# Designing a minibinder for a Bartonella baseplate protein

The target is the phage-related baseplate assembly protein from Bartonella.

Target sequence: MLAFARGTSLDHLGDFHGVTRLLDEDDARFRRRIRLKRQGHSTGGTVPHYQYFALSSDIHVKDAFVYRLGKSPLIHVALFSDSPSGVADEALIAKVQAALDDPHVKMTNDHILVKSAVQRMINVSADFWLLPDEGSFVLERAEQNLRAEWARAQRLGRDLSLSWILSRLMVEGVHHVNITHPCEDLLVAPDEAVALGEIVLSERGRAY

Starting binder: DPGEPTLAEEIEIDEAVIERARPEFRALMAAMGLVGGDNFDANSPRRMAEFVRMATEIYERALARYRREKREQQ

Backbone model:
């Protein structure tokens, strides 16, 4: 029951699979490492194997995408860090590279190349109509909610849809919102991650 | 062997081909309904295998285009 285990129960399930919680690791991240550990023992498990060790090497690895394309011996490991930009710095890349090059981790004949995820920066702008008697602090709450919720949701390969943005801007006190940018869903490749740039919210009126 | 690319050349070719194929990789992600790394790697080994197969086809087509263009430049 990995999907439902929490706290101490999740720790026991981790122990069963040989996975120890990292310092300050939340349940969601720990559960993900347990899943990857299980999948890495399967016959087709090369990708989960390296993903597990990438996430296990440093708590600041928020996500990792592992791929081999064609018949190349190259195993690419794209890292998404918990830094504001999501871009992994040289120190983090080096630490993960060393962890994956460990002879007990690296499979024979694999050539491991650790790199940072590709950042897709997107600015958001939207026009707001507020409910009567609401103050301009509503716009600040909306921006704060959008940033906080995206920080929790962002991952490698995670699209940023207009409907998702809209739902996070529709905080209490808002009548309706017209998103002026972006004008369509932002699709990303598996090694790409979206970062929110400027958020410009403009009060255009009030309605009931 | 003479004529085989070095590791550094393989990396350069892979990076160039991946950049050319980005729109197609984005379209693949959308078509498969994949959202975030968890759905991609942890929840469905079958879906991961399907993604890898389709992504490899995209890569191979892009690699063929890249090599054709390089030959035509010479």
């Amino acid at each position: 029951m990995l999907a439902f285990a929490r706290g101490t129960s999740l720790d026991h399930l981790g122990d069963f699979h040989g996975v120890t919680r990292l310092l300050d690791e939340d349940d969601a991240r720990f559960r993900r490492r347990i899943r990857l550990k299980r999948q890495g023992h399967s016959t087709g498990g090369t990708v989960p194997h390296y993903q597990y060790f990438a996430l296990s090497s440093d708590i600041h690895v928020k996500d990792a995408f592992v791929y081999r394309l064609g018949k190349s011996p190259l195993i690419h490991v794209a890292l998404f860090s918990d830094s504001p930009s999501g871009v992994a710095d040289e120190a983090l890349i080096a630490k993960v590279q060393a962890a994956l090059d460990d002879p007990h981790v690296k499979m024979t004949n694999d050539h491991i190349l650790v790199k940072s995820a590709v950042q897709r920066m997107i600015n958001v702008s939207a026009d707001f109509w507020l409910l009567p008697d609401e103050g301009s602090f509503v716009l600040e709450r909306a921006e704060q909610n959008l940033r906080a919720e995206w920080a929790r949701a962002q991952r490698l390969g995670r699209d940023l849809s207009l409907s998702w943005i809209l739902s996070r801007l529709m905080v209490e006190g808002v009548h309706h919102v017209n998103i002026t940018h972006p004008c369509e869903d932002l699709l990303v490749a598996p090694d790409e991650a979206v970062a929110l740039g400027e958020i410009v919210l403009s009060e255009r009126g009030r309605a009931y | 062997d003479p004529g085989e690319p070095t590791l550094a050349e393989e990396i350069e070719i892979d990076e160039a081909v991946i950049e050319r194929a980005r729109p197609e990789f984005r379209a693949l992600m959308a078509a498969m309904g994949l959202v975030g790394g968890d759905n991609f790697d942890a929840n469905s080994p079958r879906r991961m295998a399907e993604f890898v197969r389709m992504a490899t086809e995209i890569y191979e087509r892009a690699l063929a285009r890249y090599r054709r263009e390089k030959r035509e430049q010479q």

Every structure and binding outcome here is a computed prediction, not a measurement.

1. The starting binder is the first template, the design against which a candidate is judged. Glu60Leu changes a residue in its second helix that only grazes the target's Gly70. Is this swap neutral as far as binding goes? Prediction: no, it's detrimental, and the template stays. The candidate has no reliable bound pose, so contacts cannot explain the loss. Leucine may be a poor substitute for a charged side chain at the edge of the interface.

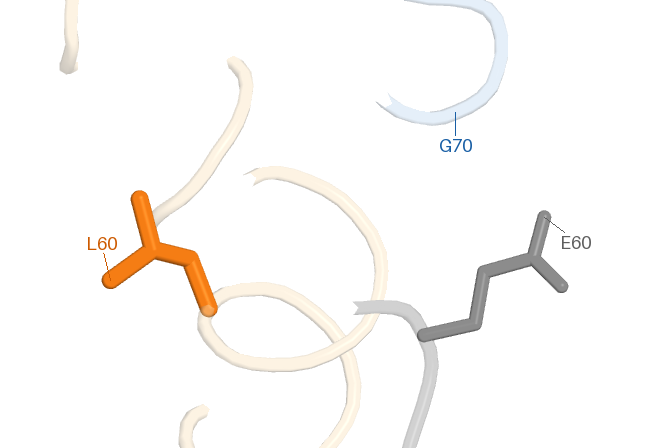
Glu60Leu is overlaid on the earlier pose, with the old side chain in gray, the new one in orange and the target's Gly70 in blue. Here and below, any dashes link polar atoms that lie close in one sampled model; only those that persist from model to model count as bonds in the text.

2. Gly37Asp alters the binder's loop, where the glycine forms a backbone-to-backbone hydrogen bond with the target's Leu156. Is it an upgrade over the template? Prediction: no, it's a downgrade, and it is dropped. No dependable pose emerges. Glycine fits tight spaces and adopts backbone angles that other residues resist, and the loop may need either property.

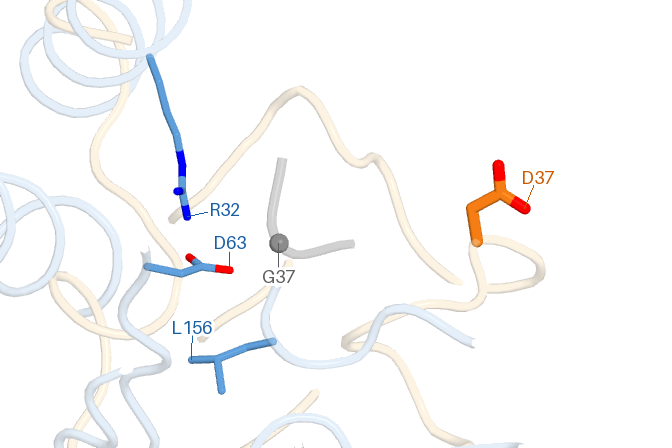
Gly37Asp is laid onto the earlier pose beside the target's Arg32, Asp63 and Leu156.

3. Glu10Gln and Val35Lys come together. In the binder's first helix, Glu10 brushes the target's Ser72, Pro73 and Leu74, while Val35 in the loop rests against the target's Arg158. Would this candidate bind more weakly than the template, or more strongly? Prediction: much more strongly, and it becomes the template. Gln10 settles against the target's Pro73 and Leu74, and Lys35 forms a salt bridge with its Asp159. The binder's Asp14 also gains a hydrogen bond to the target's Ser72, and Glu15 a salt bridge to the target's Lys115. Both the added charge pairing and a better-seated helix could contribute, so neither swap gets sole credit.

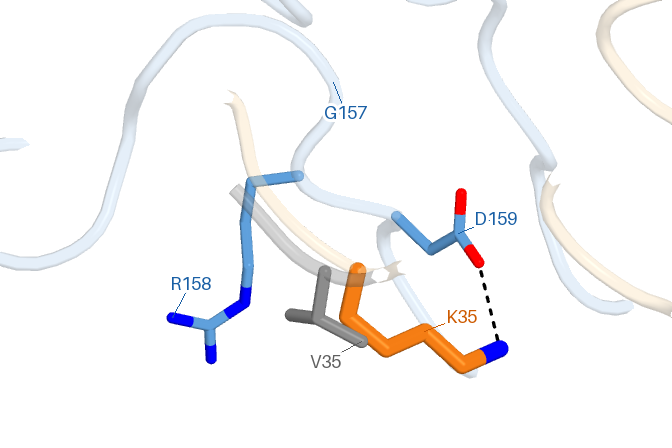
Val35Lys is shown with the target's Gly157, Arg158 and Asp159.

4. Arg22His is paired with Gly37Leu. Arg22, in the first helix, touches the target's Ala189 and forms salt bridges with its Asp191 and Glu192, while Gly37 still bonds to the backbone of the target's Leu156. Is the pair neutral for binding? Prediction: no, it's highly detrimental, and both are discarded. The binder cannot be placed with confidence. Histidine, shorter and mostly uncharged, probably cannot replace arginine at an acidic patch, and leucine may strain the loop.

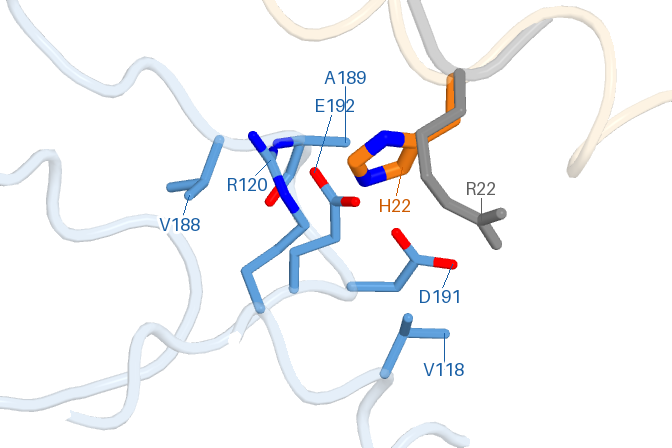
Arg22His is overlaid on the earlier pose near the target's Val118, Ala189, Asp191 and Glu192.

5. Gln10Leu and Ile18Lys both alter the first helix. Gln10 lies against the target's Pro73 and Leu74, and Ile18 nestles among the target's Tyr67, Leu69 and His76. Is this an upgrade? Prediction: no, it's a steep downgrade, and the template stands. There is no trustworthy pose to inspect. Putting a charge into a largely nonpolar contact is a plausible cost, although losing glutamine's polar group may also matter.

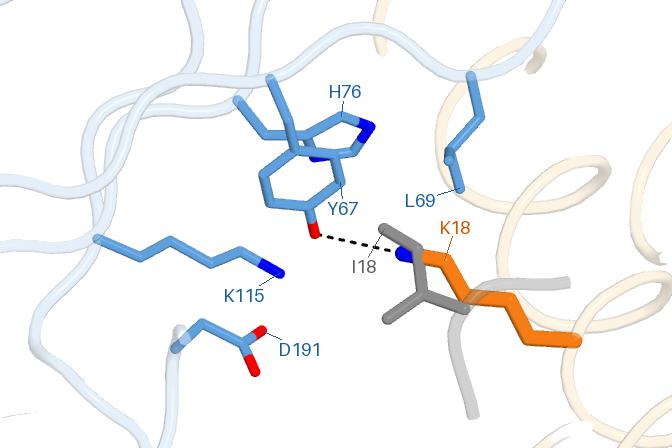
Ile18Lys appears with the target's Tyr67, Leu69, His76, Lys115 and Asp191.

6. Glu15Gln changes the first-helix residue that pairs with the target's Lys115, and Ile18Met changes the one touching its Tyr67, Leu69 and His76. Would binding be weaker or stronger? Prediction: much weaker, most likely, so neither is kept. Gln15 only skims that lysine, and Met18 makes faint contact with the target's Tyr67, Lys115 and Asp191. A neutral amide cannot form a salt bridge, and flexible methionine may fit less snugly than branched isoleucine, but the two effects are not separated.

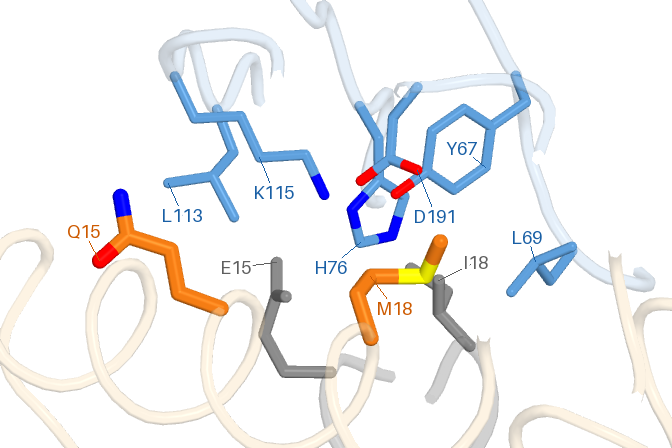
Ile18Met and Glu15Gln are shown among the target's Tyr67, Leu69, His76 and Lys115.

7. Glu15Asp shortens the acid paired with the target's Lys115, and Thr56Ser trims a second-helix residue that has no steady target contact. Is the combination neutral? Prediction: no, it's highly beneficial, and both swaps enter the template. Asp15 keeps the salt bridge, and Ser56 forms a hydrogen bond to the backbone of the target's Gly70. The binder's Ile11 and Arg22 gain contact with the target's Leu113 and Val118, respectively, although Lys35 on the binder loses its salt bridge. Either smaller side chain, or both, may let the helices settle more favorably.

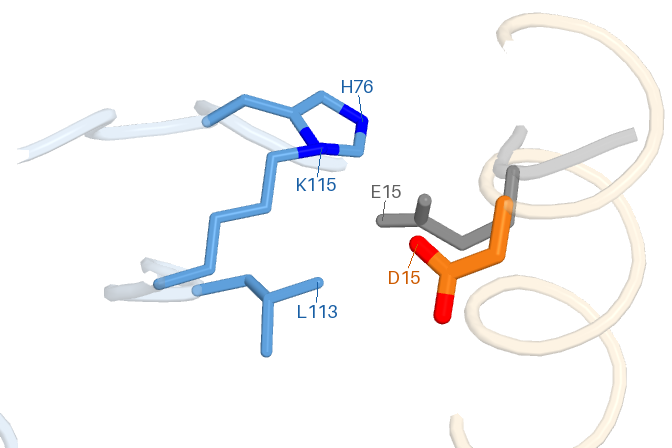
Glu15Asp is drawn beside the target's His76, Leu113 and Lys115.

8. Ile18Thr comes with Gly37Asp. Ile18 now leans on the target's Leu69 and His76, and Gly37 lightly touches the target's stretch from Arg155 to Arg158. Is this candidate an upgrade? Prediction: no, it's a large downgrade, and it is set aside. Thr18 scarcely reaches the target's Leu69, and Asp37 only grazes its Arg158. Smaller, more polar threonine probably gives up useful packing, and Gly37Asp alone is already unfavorable in candidate 2.

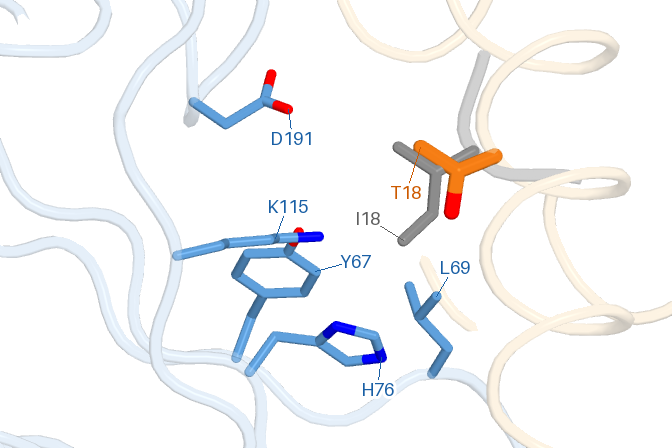
Ile18Thr is shown with the target's Tyr67, Leu69 and His76.

9. Gly37Ala adds just a methyl group where the binder's loop skirts the target's Arg155 to Arg158. Would it bind more weakly or more strongly? Prediction: much more weakly, so glycine stays. No convincing pose is found. That even alanine is so costly suggests that the loop needs glycine's backbone freedom or has no room for a side chain.

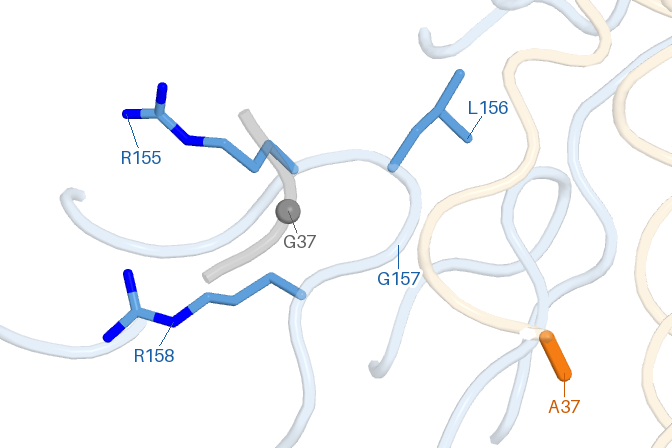
Gly37Ala is laid onto the earlier pose beside the target's Arg155, Leu156, Gly157 and Arg158.

10. Ile11Phe puts an aromatic ring in the first helix, where isoleucine meets the target's Leu74 and Leu113. Is the swap neutral? Prediction: no, it's strongly detrimental, and isoleucine is retained. Phe11 touches both leucines and also reaches the target's His76 and Lys115, but the binder's Asp14, Ile18 and Arg22 each lose packing. The ring appears to gain its contacts by displacing the rest of the helix.

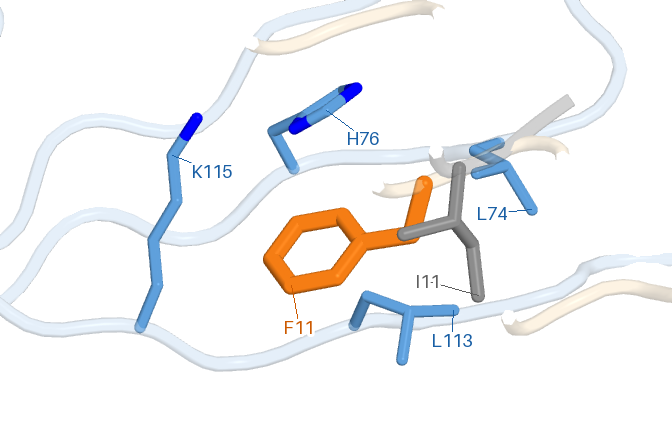
Ile11Phe appears among the target's Leu74, His76, Leu113 and Lys115.

11. Tyr66Lys replaces a second-helix residue that makes no lasting contact with the target. Is it an upgrade over the template? Prediction: yes, it's an upgrade, and it is carried forward. Lys66 has no steady contact either, but the pose shifts. The binder's Asp14 and Val17 now meet the target's Leu69, while its own Arg22 loses a salt bridge to the target's Glu192. Any benefit seems indirect: lysine may suit an exposed helical site, but the contacts give no clear cause.

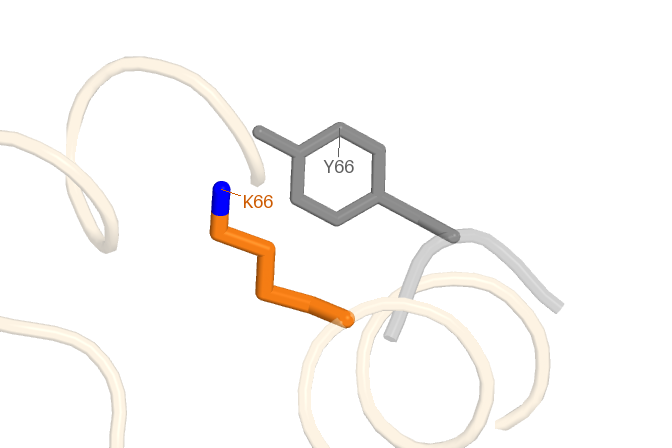
Tyr66Lys is shown with the old binder laid onto the new pose and no target residue close enough to draw.

12. Asp14Tyr is combined with Asn43His. In the first helix, Asp14 touches the target's Leu69 and Leu74 and hydrogen-bonds to its Ser72 and His76. In the binder's loop, Asn43 bonds to the target's backbone at Leu156 and Pro190. Would binding be weaker or stronger? Prediction: far weaker, and the template is unchanged. Tyr14 trades the old hydrogen bonds for ones to the target's backbone at Leu69 and Leu74, and His43 has no stable partner. Extra bulk at position 14, a lost loop anchor, or both could be responsible.

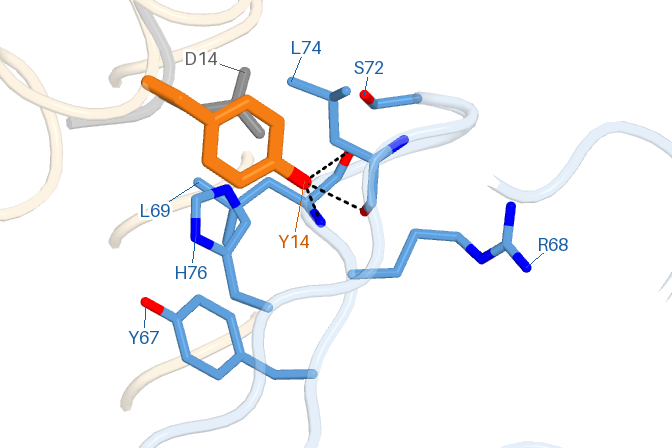
Asp14Tyr is drawn with the target's Leu69, Ser72, Leu74 and His76.

13. Asp41Met changes a binder loop residue in slight contact with the target's Arg158. Is it neutral for binding? Prediction: no, it's very detrimental, and aspartate stays. The pose is too uncertain to show why. Aspartate may help shape the loop or offer a favorable charge near the arginine, roles that methionine would fill poorly.

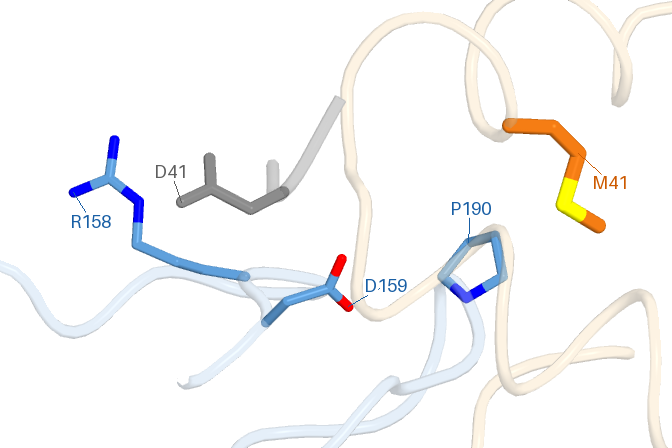
Asp41Met is overlaid on the earlier pose near the target's Arg158, Asp159 and Pro190.

14. Leu7Phe enlarges a residue early in the first helix that rests on the target's His111. Is it an upgrade? Prediction: no, it's a sideways move, and it is not adopted. Phe7 keeps that contact and adds the target's Leu74, while the binder's Asp15 loses its salt bridge. This end of the helix seems to have room for a ring, without net benefit.

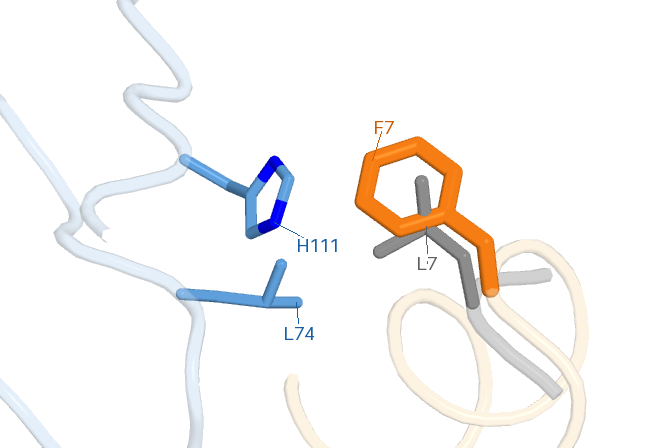
Leu7Phe is shown beside the target's Leu74 and His111.

15. Leu7Ile moves the branch point of the same side chain, which lies against the target's His111. Would it bind more weakly or more strongly? Prediction: probably neither, so the template keeps leucine. Ile7 meets the same histidine, suggesting that this contact accepts several hydrophobic shapes.

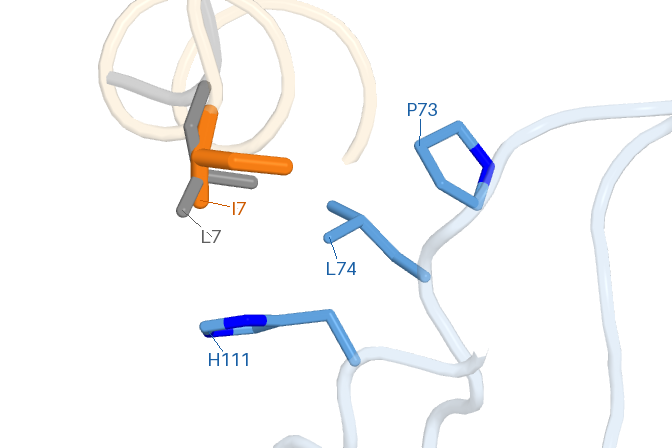
Leu7Ile appears with the target's Pro73, Leu74 and His111.

16. Gln10Tyr accompanies Asp14Glu. Gln10 bonds to the target's Ser72 and touches its Pro73 and Leu74, while Asp14 bonds to the target's Ser72 and His76. Is the pair neutral? Prediction: yes, roughly neutral, and the template remains. Tyr10 keeps the packing without the hydrogen bond, and Glu14 preserves the bonds that aspartate makes. The binder's Asp15 loses its salt bridge, and its Val17 and Ile18 slip off the target's Leu69. Keeping an acid at position 14 may help the interface absorb these changes.

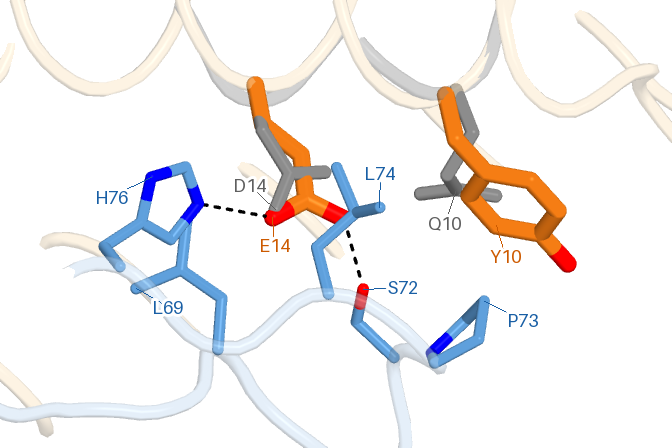
Asp14Glu and Gln10Tyr are drawn with the target's Leu69, Ser72, Pro73, Leu74 and His76.

17. Val17Gln places a polar side chain in the first helix, where valine touches the target's Leu69. Is it an upgrade? Prediction: no, it's a downgrade, and valine stays. Gln17 finds no steady partner, and the binder's Phe51 loses contact with the target's Tyr67. Reduced hydrophobic packing is a plausible cause.

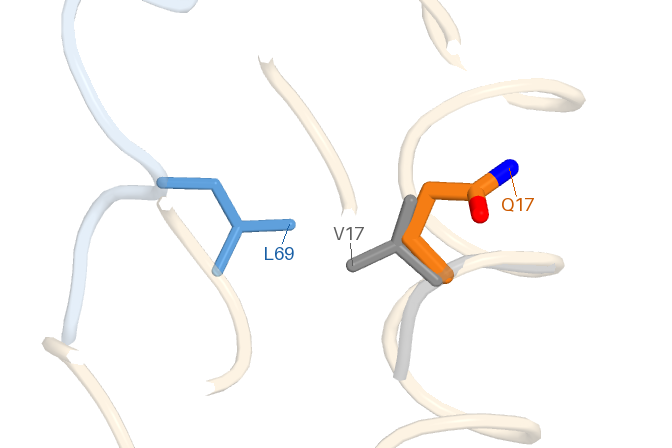
Val17Gln is shown beside the target's Leu69.

The best design overall is candidate 11, which carries Glu10Gln, Glu15Asp, Val35Lys, Thr56Ser and Tyr66Lys. Its interface is modelled with confidence, and it is predicted to bind far better than the starting binder.

Final binder: DPGEPTLAEQIEIDDAVIERARPEFRALMAAMGLKGGDNFDANSPRRMAEFVRMASEIYERALARKRREKREQQ

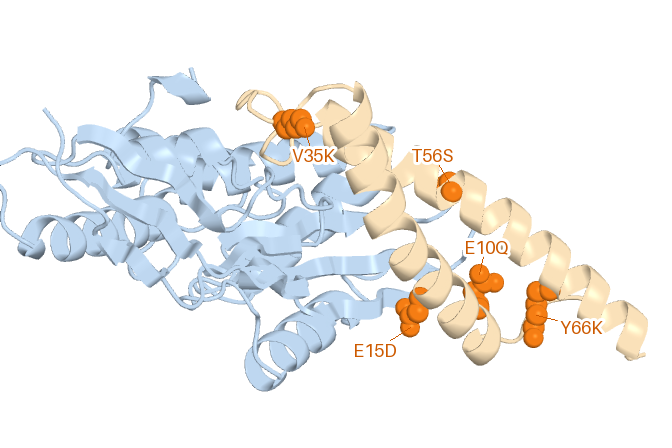
The final complex shows the target in pale blue and the binder in pale orange, with side chains that differ from the start as orange spheres.

Against this target, the predictions favor a first helix with aliphatic side chains at Ile11, Val17 and Ile18, covering the target's Tyr67, Leu69, Leu74 and Leu113. Binder position 7 is more forgiving, accepting leucine, isoleucine or phenylalanine. Polar groups flank this packing: Gln10 and an acid at position 14 bond to the target's Ser72, and that acid also reaches its His76. The binder's Asp15 pairs with the target's Lys115, and Arg22 and Arg26 on the binder face the target's Asp191 and Glu192.

In the favored second helix, Ser56 reaches the backbone of the target's Gly70, and lysine is preferred to tyrosine at position 66. The binder's Met48, Phe51 and Val52 cover the target's Phe65, although no swap tests them. In the binder's loop, the predictions favor keeping Gly37 and Asp41, with Asn43 bonding to the target's backbone.

The predictions argue against a side chain at binder position 37, phenylalanine at 11, glutamine at 17 and methionine at 41. They also discourage tyrosine at 14 and replacing the binder's Ile18, Arg22 or Asn43, though that evidence comes only from paired swaps.